# Fitting an antibody to the surface of HPr

The phosphocarrier protein HPr from Actinomycetota poses a problem of mixed chemistry. At this site, small hydrophobic side chains lie among charged and polar ones, so an antibody Fv must cover the former without stranding the latter away from water or a partner.

Target: MPERRVTIGSTVGLHARPASIFVKAAAASPVPVTIGRPGGGQVDARSILAVLALGARYGEEVVLRAEGDGADSVLEELASLLAQDLDADR

Starting Fv: VH: QVQLVQSGAEVKKPGASVKVSCKAFGYTFTFYQIHWVRQAPGQGLEWVGWIIPVIGTTKYAQKFQGRVTMTRDTSISTAYMELSRLRSDDTAVYYCARLSFSNYSLLFTVWGQGTMVTVSS VL: DIQMTQSPSSVSASVGDRVTIACRASQDVNNNLNWYQQRPGKAPQLLIYAASNLQSGVPSRFSGSGSGTDFTLTINSLQPEDFATYYCQQLQYVRLTFGGGTKLEIK

Nothing here is measured: all structures and effects on binding are a model's predictions. Numbering runs sequentially along each chain instead of following an antibody scheme. Antibody residues are marked heavy or light, and their contact partners belong to HPr. Each round modifies the current lead, initially the starting Fv.

## CDR-H3 and the edge of CDR-H2

Q: What does heavy Tyr104→Phe + heavy Leu106→Glu do?

A: The pair is computed to be strongly unfavorable, with no reliable pose. In CDR-H3, heavy Tyr104 hydrogen-bonds to Glu61, while heavy Leu106 rests against Ser80, Ala83 and Gln84. Burying a carboxylate there may be costly, but the mutations' effects cannot be separated.

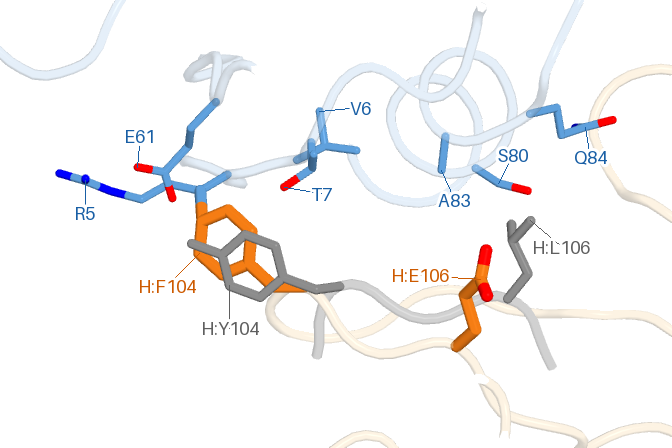
Heavy Tyr104→Phe + heavy Leu106→Glu, with old side chains gray, new ones orange, and target residues including Glu61, Ser80 and Ala83 blue. These views use one predicted model apiece and draw its polar contacts as dashes; only those that persist from model to model count as bonds in the text.

Q: How does heavy Thr109→Asp fare?

A: It is predicted to be severely damaging. This CDR-H3 threonine has no stable contact with HPr, so contacts do not explain why the variant lacks a dependable pose.

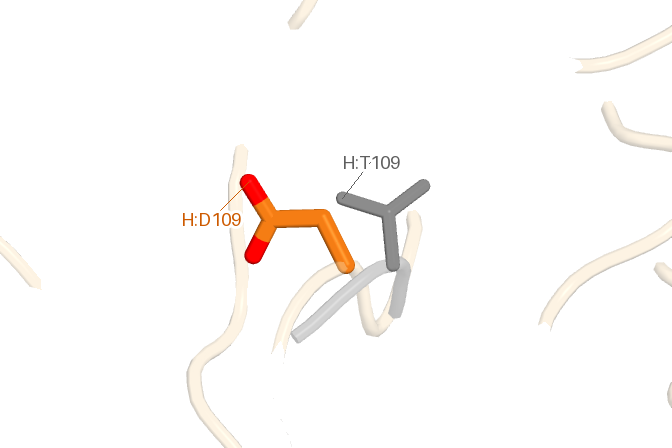
Heavy Thr109→Asp, with no target residue near enough to draw.

Q: What follows from heavy Lys59→His?

A: The predicted effect is positive, and this becomes the current lead. The CDR-H2 position trades a salt bridge with Asp89 for a glancing contact with Ala88, which leaves the gain unexplained.

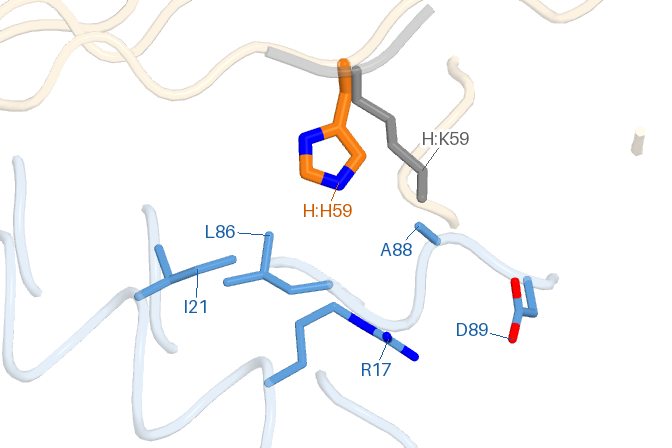
Heavy Lys59→His near target Leu86, Ala88 and Asp89.

Q: What about heavy Tyr104→Asn?

A: It is computed to be favorable and is kept. Tyrosine lies against Arg5, Val6 and Glu61 on HPr's strands. Asparagine retains Val6 and exchanges the Glu61 hydrogen bond for bonds to Thr7 and its backbone, suggesting that a short amide suits this strand.

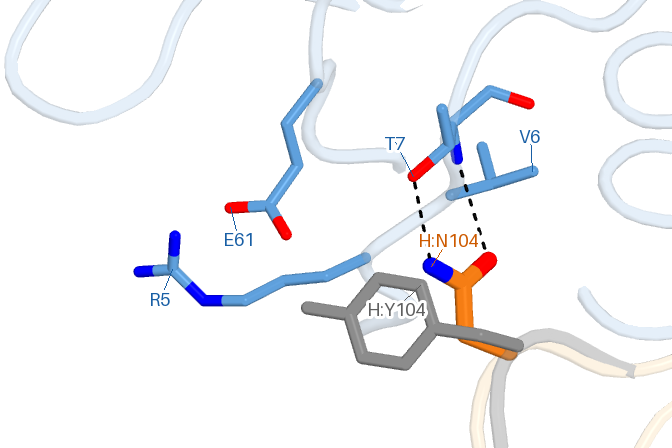
Heavy Tyr104→Asn beside target Arg5, Val6, Thr7 and Glu61.

## CDR-H1 and the helical face

Q: How does heavy Gln33→Phe compare with the current lead?

A: It is a far poorer predicted binder, with no convincing pose. The CDR-H1 glutamine hydrogen-bonds to Gln84 and, through its backbone, to Glu77. A phenyl ring probably adds too much bulk while removing a useful amide.

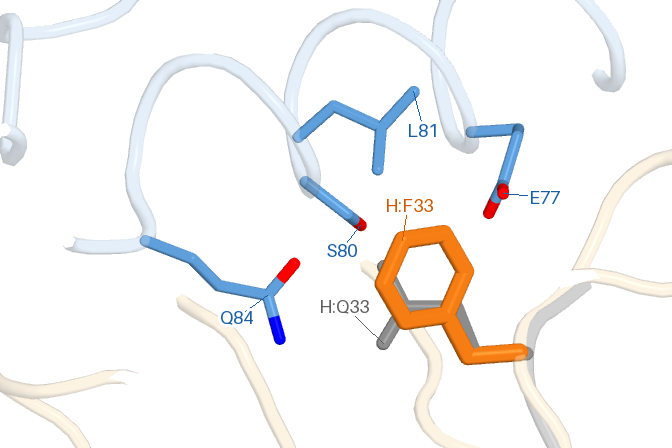
Heavy Gln33→Phe laid onto the earlier pose, near target Glu77 and Gln84.

Q: What is the effect of heavy Tyr32→Trp + light Tyr93→Asp?

A: The predicted effect is strongly negative, and placement becomes uncertain. Heavy Tyr32 hydrogen-bonds to Ser73 and Glu76, and light Tyr93 in CDR-L3 leans on Asp85. Either a larger ring or an acid facing another acid could be responsible.

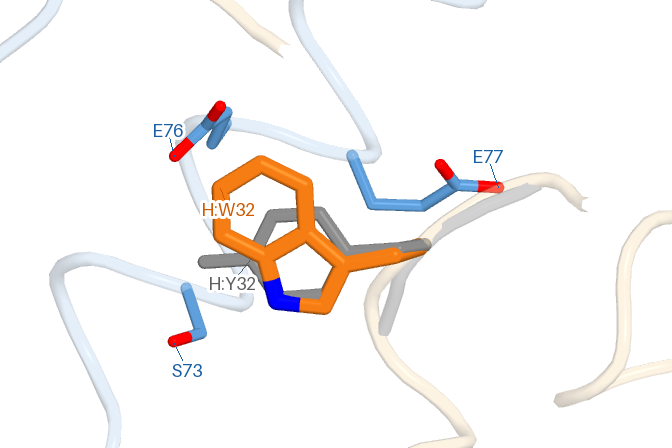
Heavy Tyr32→Trp laid onto the earlier pose, near target Ser73 and Glu76.

Q: How does heavy Phe31→Ala + heavy His59→Lys + light Val94→Leu fare?

A: It is much less likely to bind, by the model, and has no settled pose. Heavy Phe31 covers Pro30, Ser73 and Val74, whereas the other positions only brush HPr. Losing the ring is a plausible cost, but this round cannot assign blame.

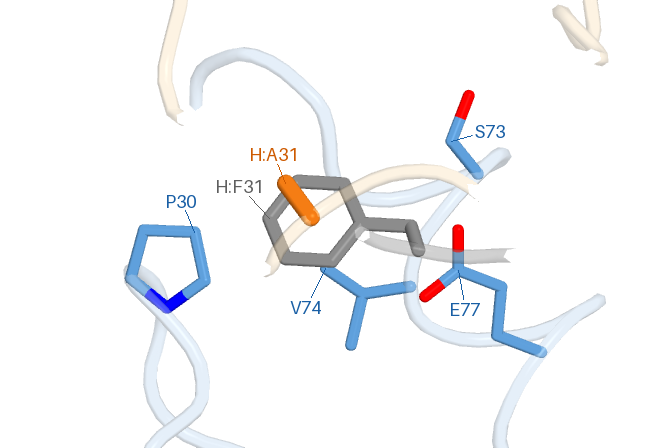
Heavy Phe31→Ala beside target Pro30, Ser73 and Val74.

Q: What does heavy Phe31→Ala do alone?

A: It is computed to be unfavorable, though less so than the triple mutation. Alanine reaches only Ser73, and neighboring heavy Tyr32 loses its hold on that serine. The ring's reach toward hydrophobic Pro30 and Val74 appears useful.

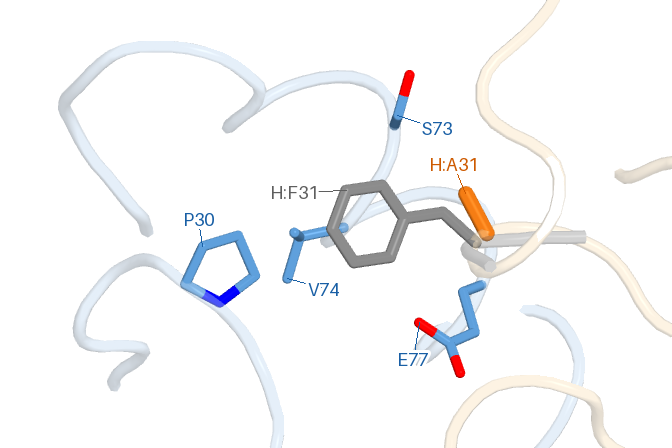
Heavy Phe31→Ala with target Pro30, Ser73, Val74 and Glu77.

## CDR-H2 and neighboring loops

Q: What comes of heavy Ile52→Glu + heavy Phe101→Arg + heavy Asn104→Tyr?

A: The combination is predicted to be severely damaging. In the current lead, heavy Ile52 meets Leu81, and heavy Phe101 nestles among Val6, Glu76, Ala79 and Ala83. The variant docks differently: heavy Glu52 has no steady partner, heavy Arg101 meets Val43, and heavy Tyr104 meets Thr34 and Gln42. Charges may suit the original, largely nonpolar patches poorly.

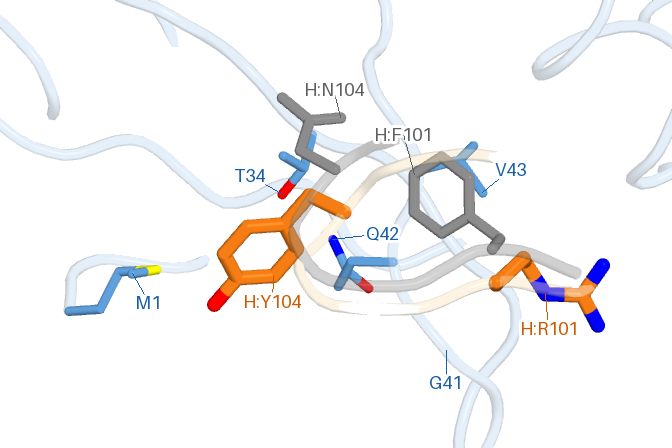
Heavy Phe101→Arg + heavy Asn104→Tyr near target Thr34, Gln42 and Val43, with the old binder laid onto the new pose.

Q: What does heavy Ile55→Val do?

A: The predicted effect is strongly negative. Isoleucine in CDR-H2 touches helical Lys24 and Ala25. The shorter valine keeps only Lys24, while heavy Phe101 picks up Ser80. These small shifts hardly explain so large a loss.

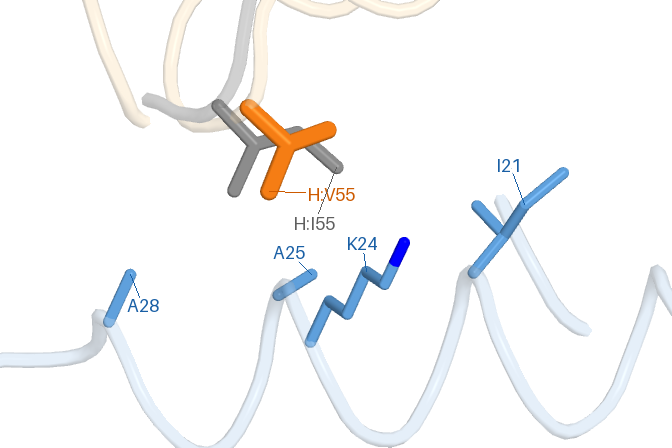
Heavy Ile55→Val beside target Lys24 and Ala25.

Q: What does heavy Ile55→Val + heavy Thr57→Glu do?

A: The pair is predicted to be advantageous, and both are carried forward. Heavy Thr57 has no steady partner, but glutamate forms a salt bridge with Lys24, and the valine now retains Ala25. Since valine alone is unfavorable, the glutamate earns the credit, perhaps by giving the loop a hold on this helix.

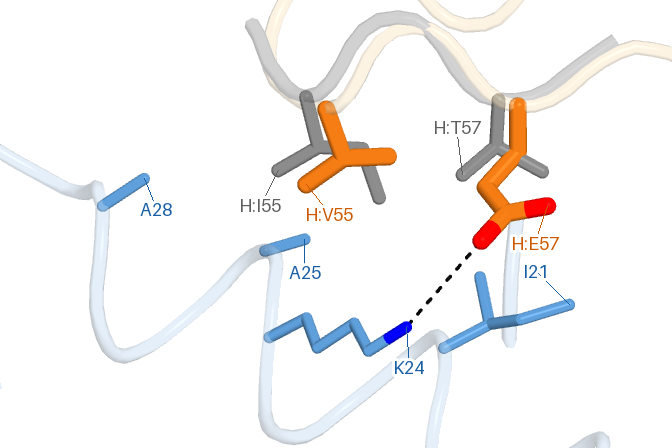
Heavy Ile55→Val + heavy Thr57→Glu beside target Ile21, Lys24 and Ala25.

Q: How does heavy Tyr32→His + heavy Trp50→Ser + heavy His59→Lys fare?

A: It is a better predicted binder and becomes the current lead. Heavy His32 lies against Glu76 without tyrosine's hydrogen bonds, heavy Ser50 gives up Leu81 and Leu86, and heavy Lys59 grazes Leu86. Meanwhile, heavy Glu57 gains a salt bridge with Arg17 and contact with Ile21. That adjustment may outweigh the losses, though no single mutation can be credited.

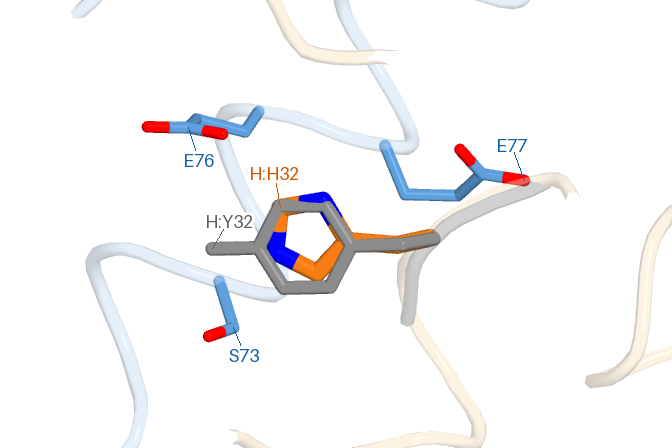
Heavy Tyr32→His near target Ser73, Glu76 and Glu77.

## Across the heavy and light loops

Q: What follows from heavy Glu57→Leu + light Gln92→Leu?

A: The pair is predicted to be tolerated, with little change, and is not adopted. Heavy Leu57 keeps Ile21 but loses the Arg17 salt bridge. Light Leu92 trades a hydrogen bond to Tyr58 for contact with Gly9 and a backbone bond to Asp85. Gains and losses may cancel.

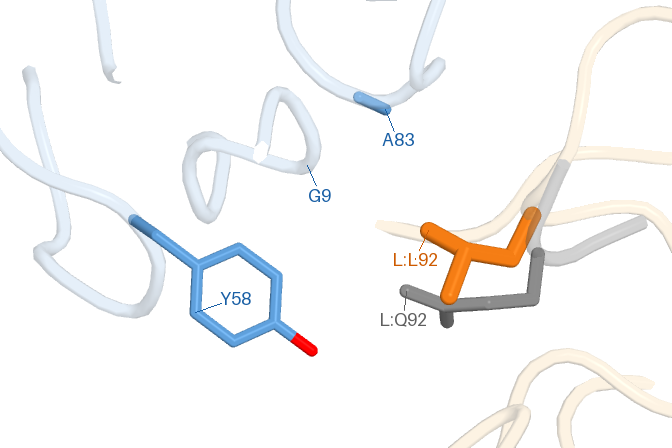
Light Gln92→Leu near target Gly9, Tyr58 and Ala83.

Q: What about heavy His32→Tyr + heavy Leu99→Glu + heavy Asn104→Tyr?

A: It is computed to be strongly unfavorable, without a trustworthy pose. Both tyrosines appear in earlier leads, so suspicion falls, without proof, on the charge replacing heavy Leu99, a CDR-H3 residue that skims Ser80 and Gln84.

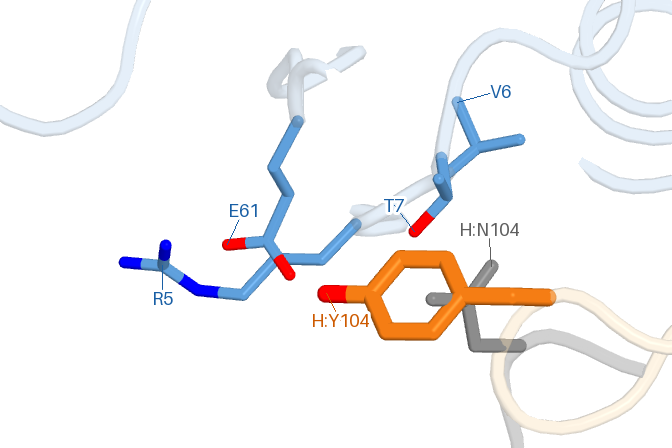
Heavy Asn104→Tyr laid onto the earlier pose, near target Val6, Thr7 and Glu61.

Q: How does heavy Gln33→Met + heavy Phe101→Leu + light Asn30→Phe compare?

A: It is far less likely to bind, by the model, and cannot be placed reliably. It removes the amides that bond heavy Gln33 to Gln84 and light Asn30, in CDR-L1, to Tyr58, along with the ring covering Val6, Ala79 and Ala83. Any of these losses could matter.

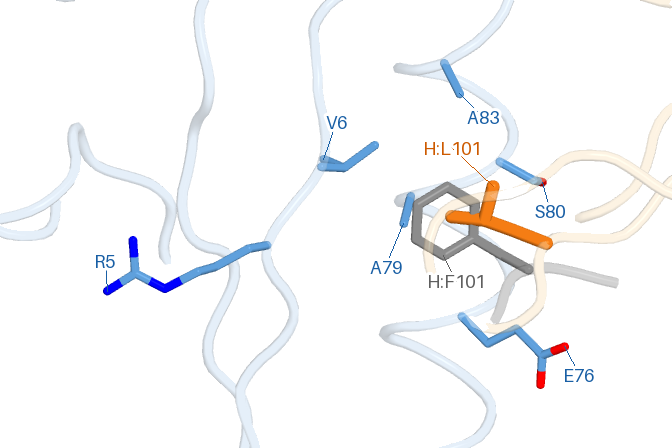
Heavy Phe101→Leu among target Val6, Glu76, Ala79 and Ala83.

Q: What is the effect of heavy Leu106→Asp + light Arg95→Ser?

A: The predicted effect is strongly negative, and no clear pose emerges. An acid replaces the leucine lying on Ser80 and Ala83, while serine cannot reproduce the salt bridge from light Arg95 to Asp89. Both may contribute.

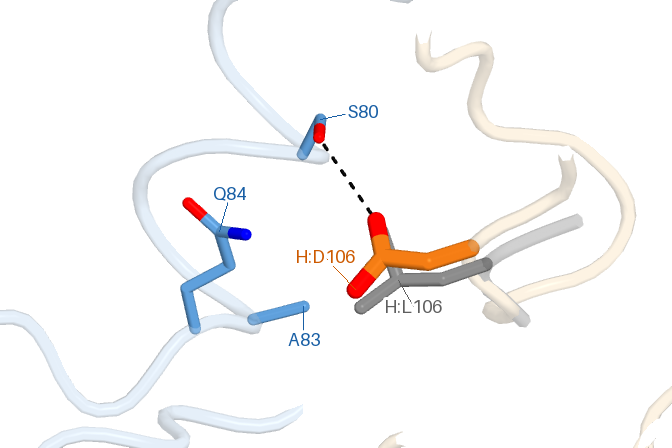
Heavy Leu106→Asp beside target Ser80, Ala83 and Gln84.

Q: What comes of heavy Phe31→Tyr + heavy Val54→Met + light Arg95→Tyr?

A: It is a poorer predicted binder. Heavy Tyr31 keeps Pro30, Ser73 and Val74 but loses Ser29 and Glu77, and heavy Met54 extends from Ala25 to Ala28. Light Tyr95 rests on Arg90, giving up the Asp89 salt bridge. The added packing apparently does not repay the losses.

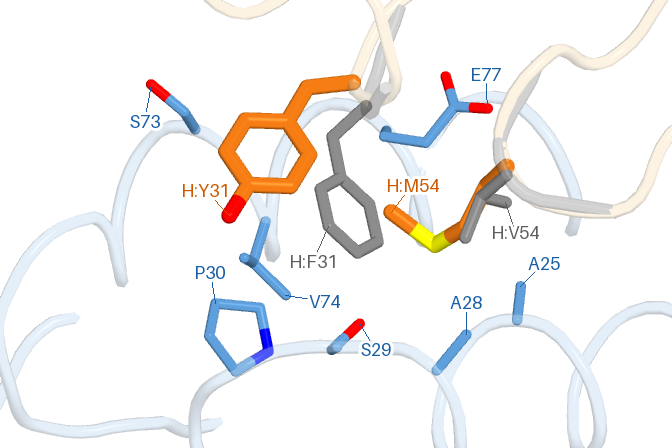
Heavy Phe31→Tyr + heavy Val54→Met near target Ala25, Ala28, Pro30 and Val74.

Q: What does heavy Asn104→Tyr do alone?

A: The predicted effect is about neutral, so asparagine stays. Tyrosine recovers Arg5 and Glu61 in place of Thr7. Elsewhere, light Gln92 loses its bond to Tyr58, and heavy Lys59 approaches like-charged Arg17. Asparagine's earlier advantage seems to depend on the surrounding sequence.

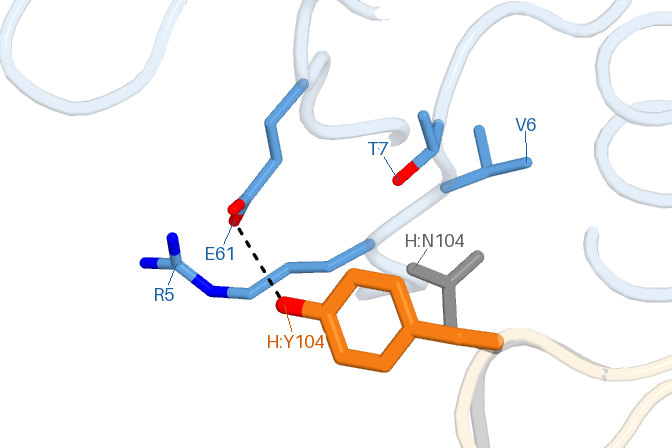
Heavy Asn104→Tyr beside target Arg5, Val6, Thr7 and Glu61.

## The whole interface

The best design is the starting Fv with heavy Tyr32→His + Trp50→Ser + Ile55→Val + Thr57→Glu + Tyr104→Asn and an unchanged light chain. It is a far better predicted binder than the start, with a confidently modelled interface.

Final Fv: VH: QVQLVQSGAEVKKPGASVKVSCKAFGYTFTFHQIHWVRQAPGQGLEWVGSIIPVVGETKYAQKFQGRVTMTRDTSISTAYMELSRLRSDDTAVYYCARLSFSNNSLLFTVWGQGTMVTVSS VL: DIQMTQSPSSVSASVGDRVTIACRASQDVNNNLNWYQQRPGKAPQLLIYAASNLQSGVPSRFSGSGSGTDFTLTINSLQPEDFATYYCQQLQYVRLTFGGGTKLEIK

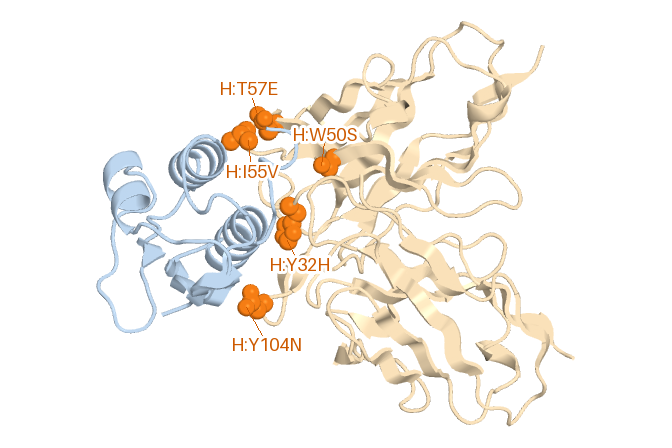
The final complex, with HPr pale blue, the Fv pale orange and side chains that differ from the start as orange spheres.

The predictions favor hydrophobic cover for HPr's helices: aromatic rings at heavy 31 over Pro30 and Val74 and at heavy 101 over Ala79 and Ala83, with aliphatic side chains at heavy 52, 54, 55 and 106. Among these, only heavy 31 and 55 are tested alone.

Around that cover, they favor polar partners: heavy Gln33 for Gln84 and, less certainly, light Asn30 for Tyr58 and light Arg95 for Asp89. Heavy 104 accepts asparagine or tyrosine, each hydrogen-bonding to the strands. Heavy 57 benefits from reaching the helix bearing Arg17, Ile21 and Lys24. Glutamate does so, though leucine is tolerated alongside light Leu92.

The predictions argue against shrinking heavy 31, placing phenylalanine at heavy 33, shortening heavy 55 while threonine remains at heavy 57, or putting aspartate at heavy 109. Every combination that replaces a hydrophobic residue with a charge at heavy 52, 99, 101 or 106 is also computed to be strongly unfavorable.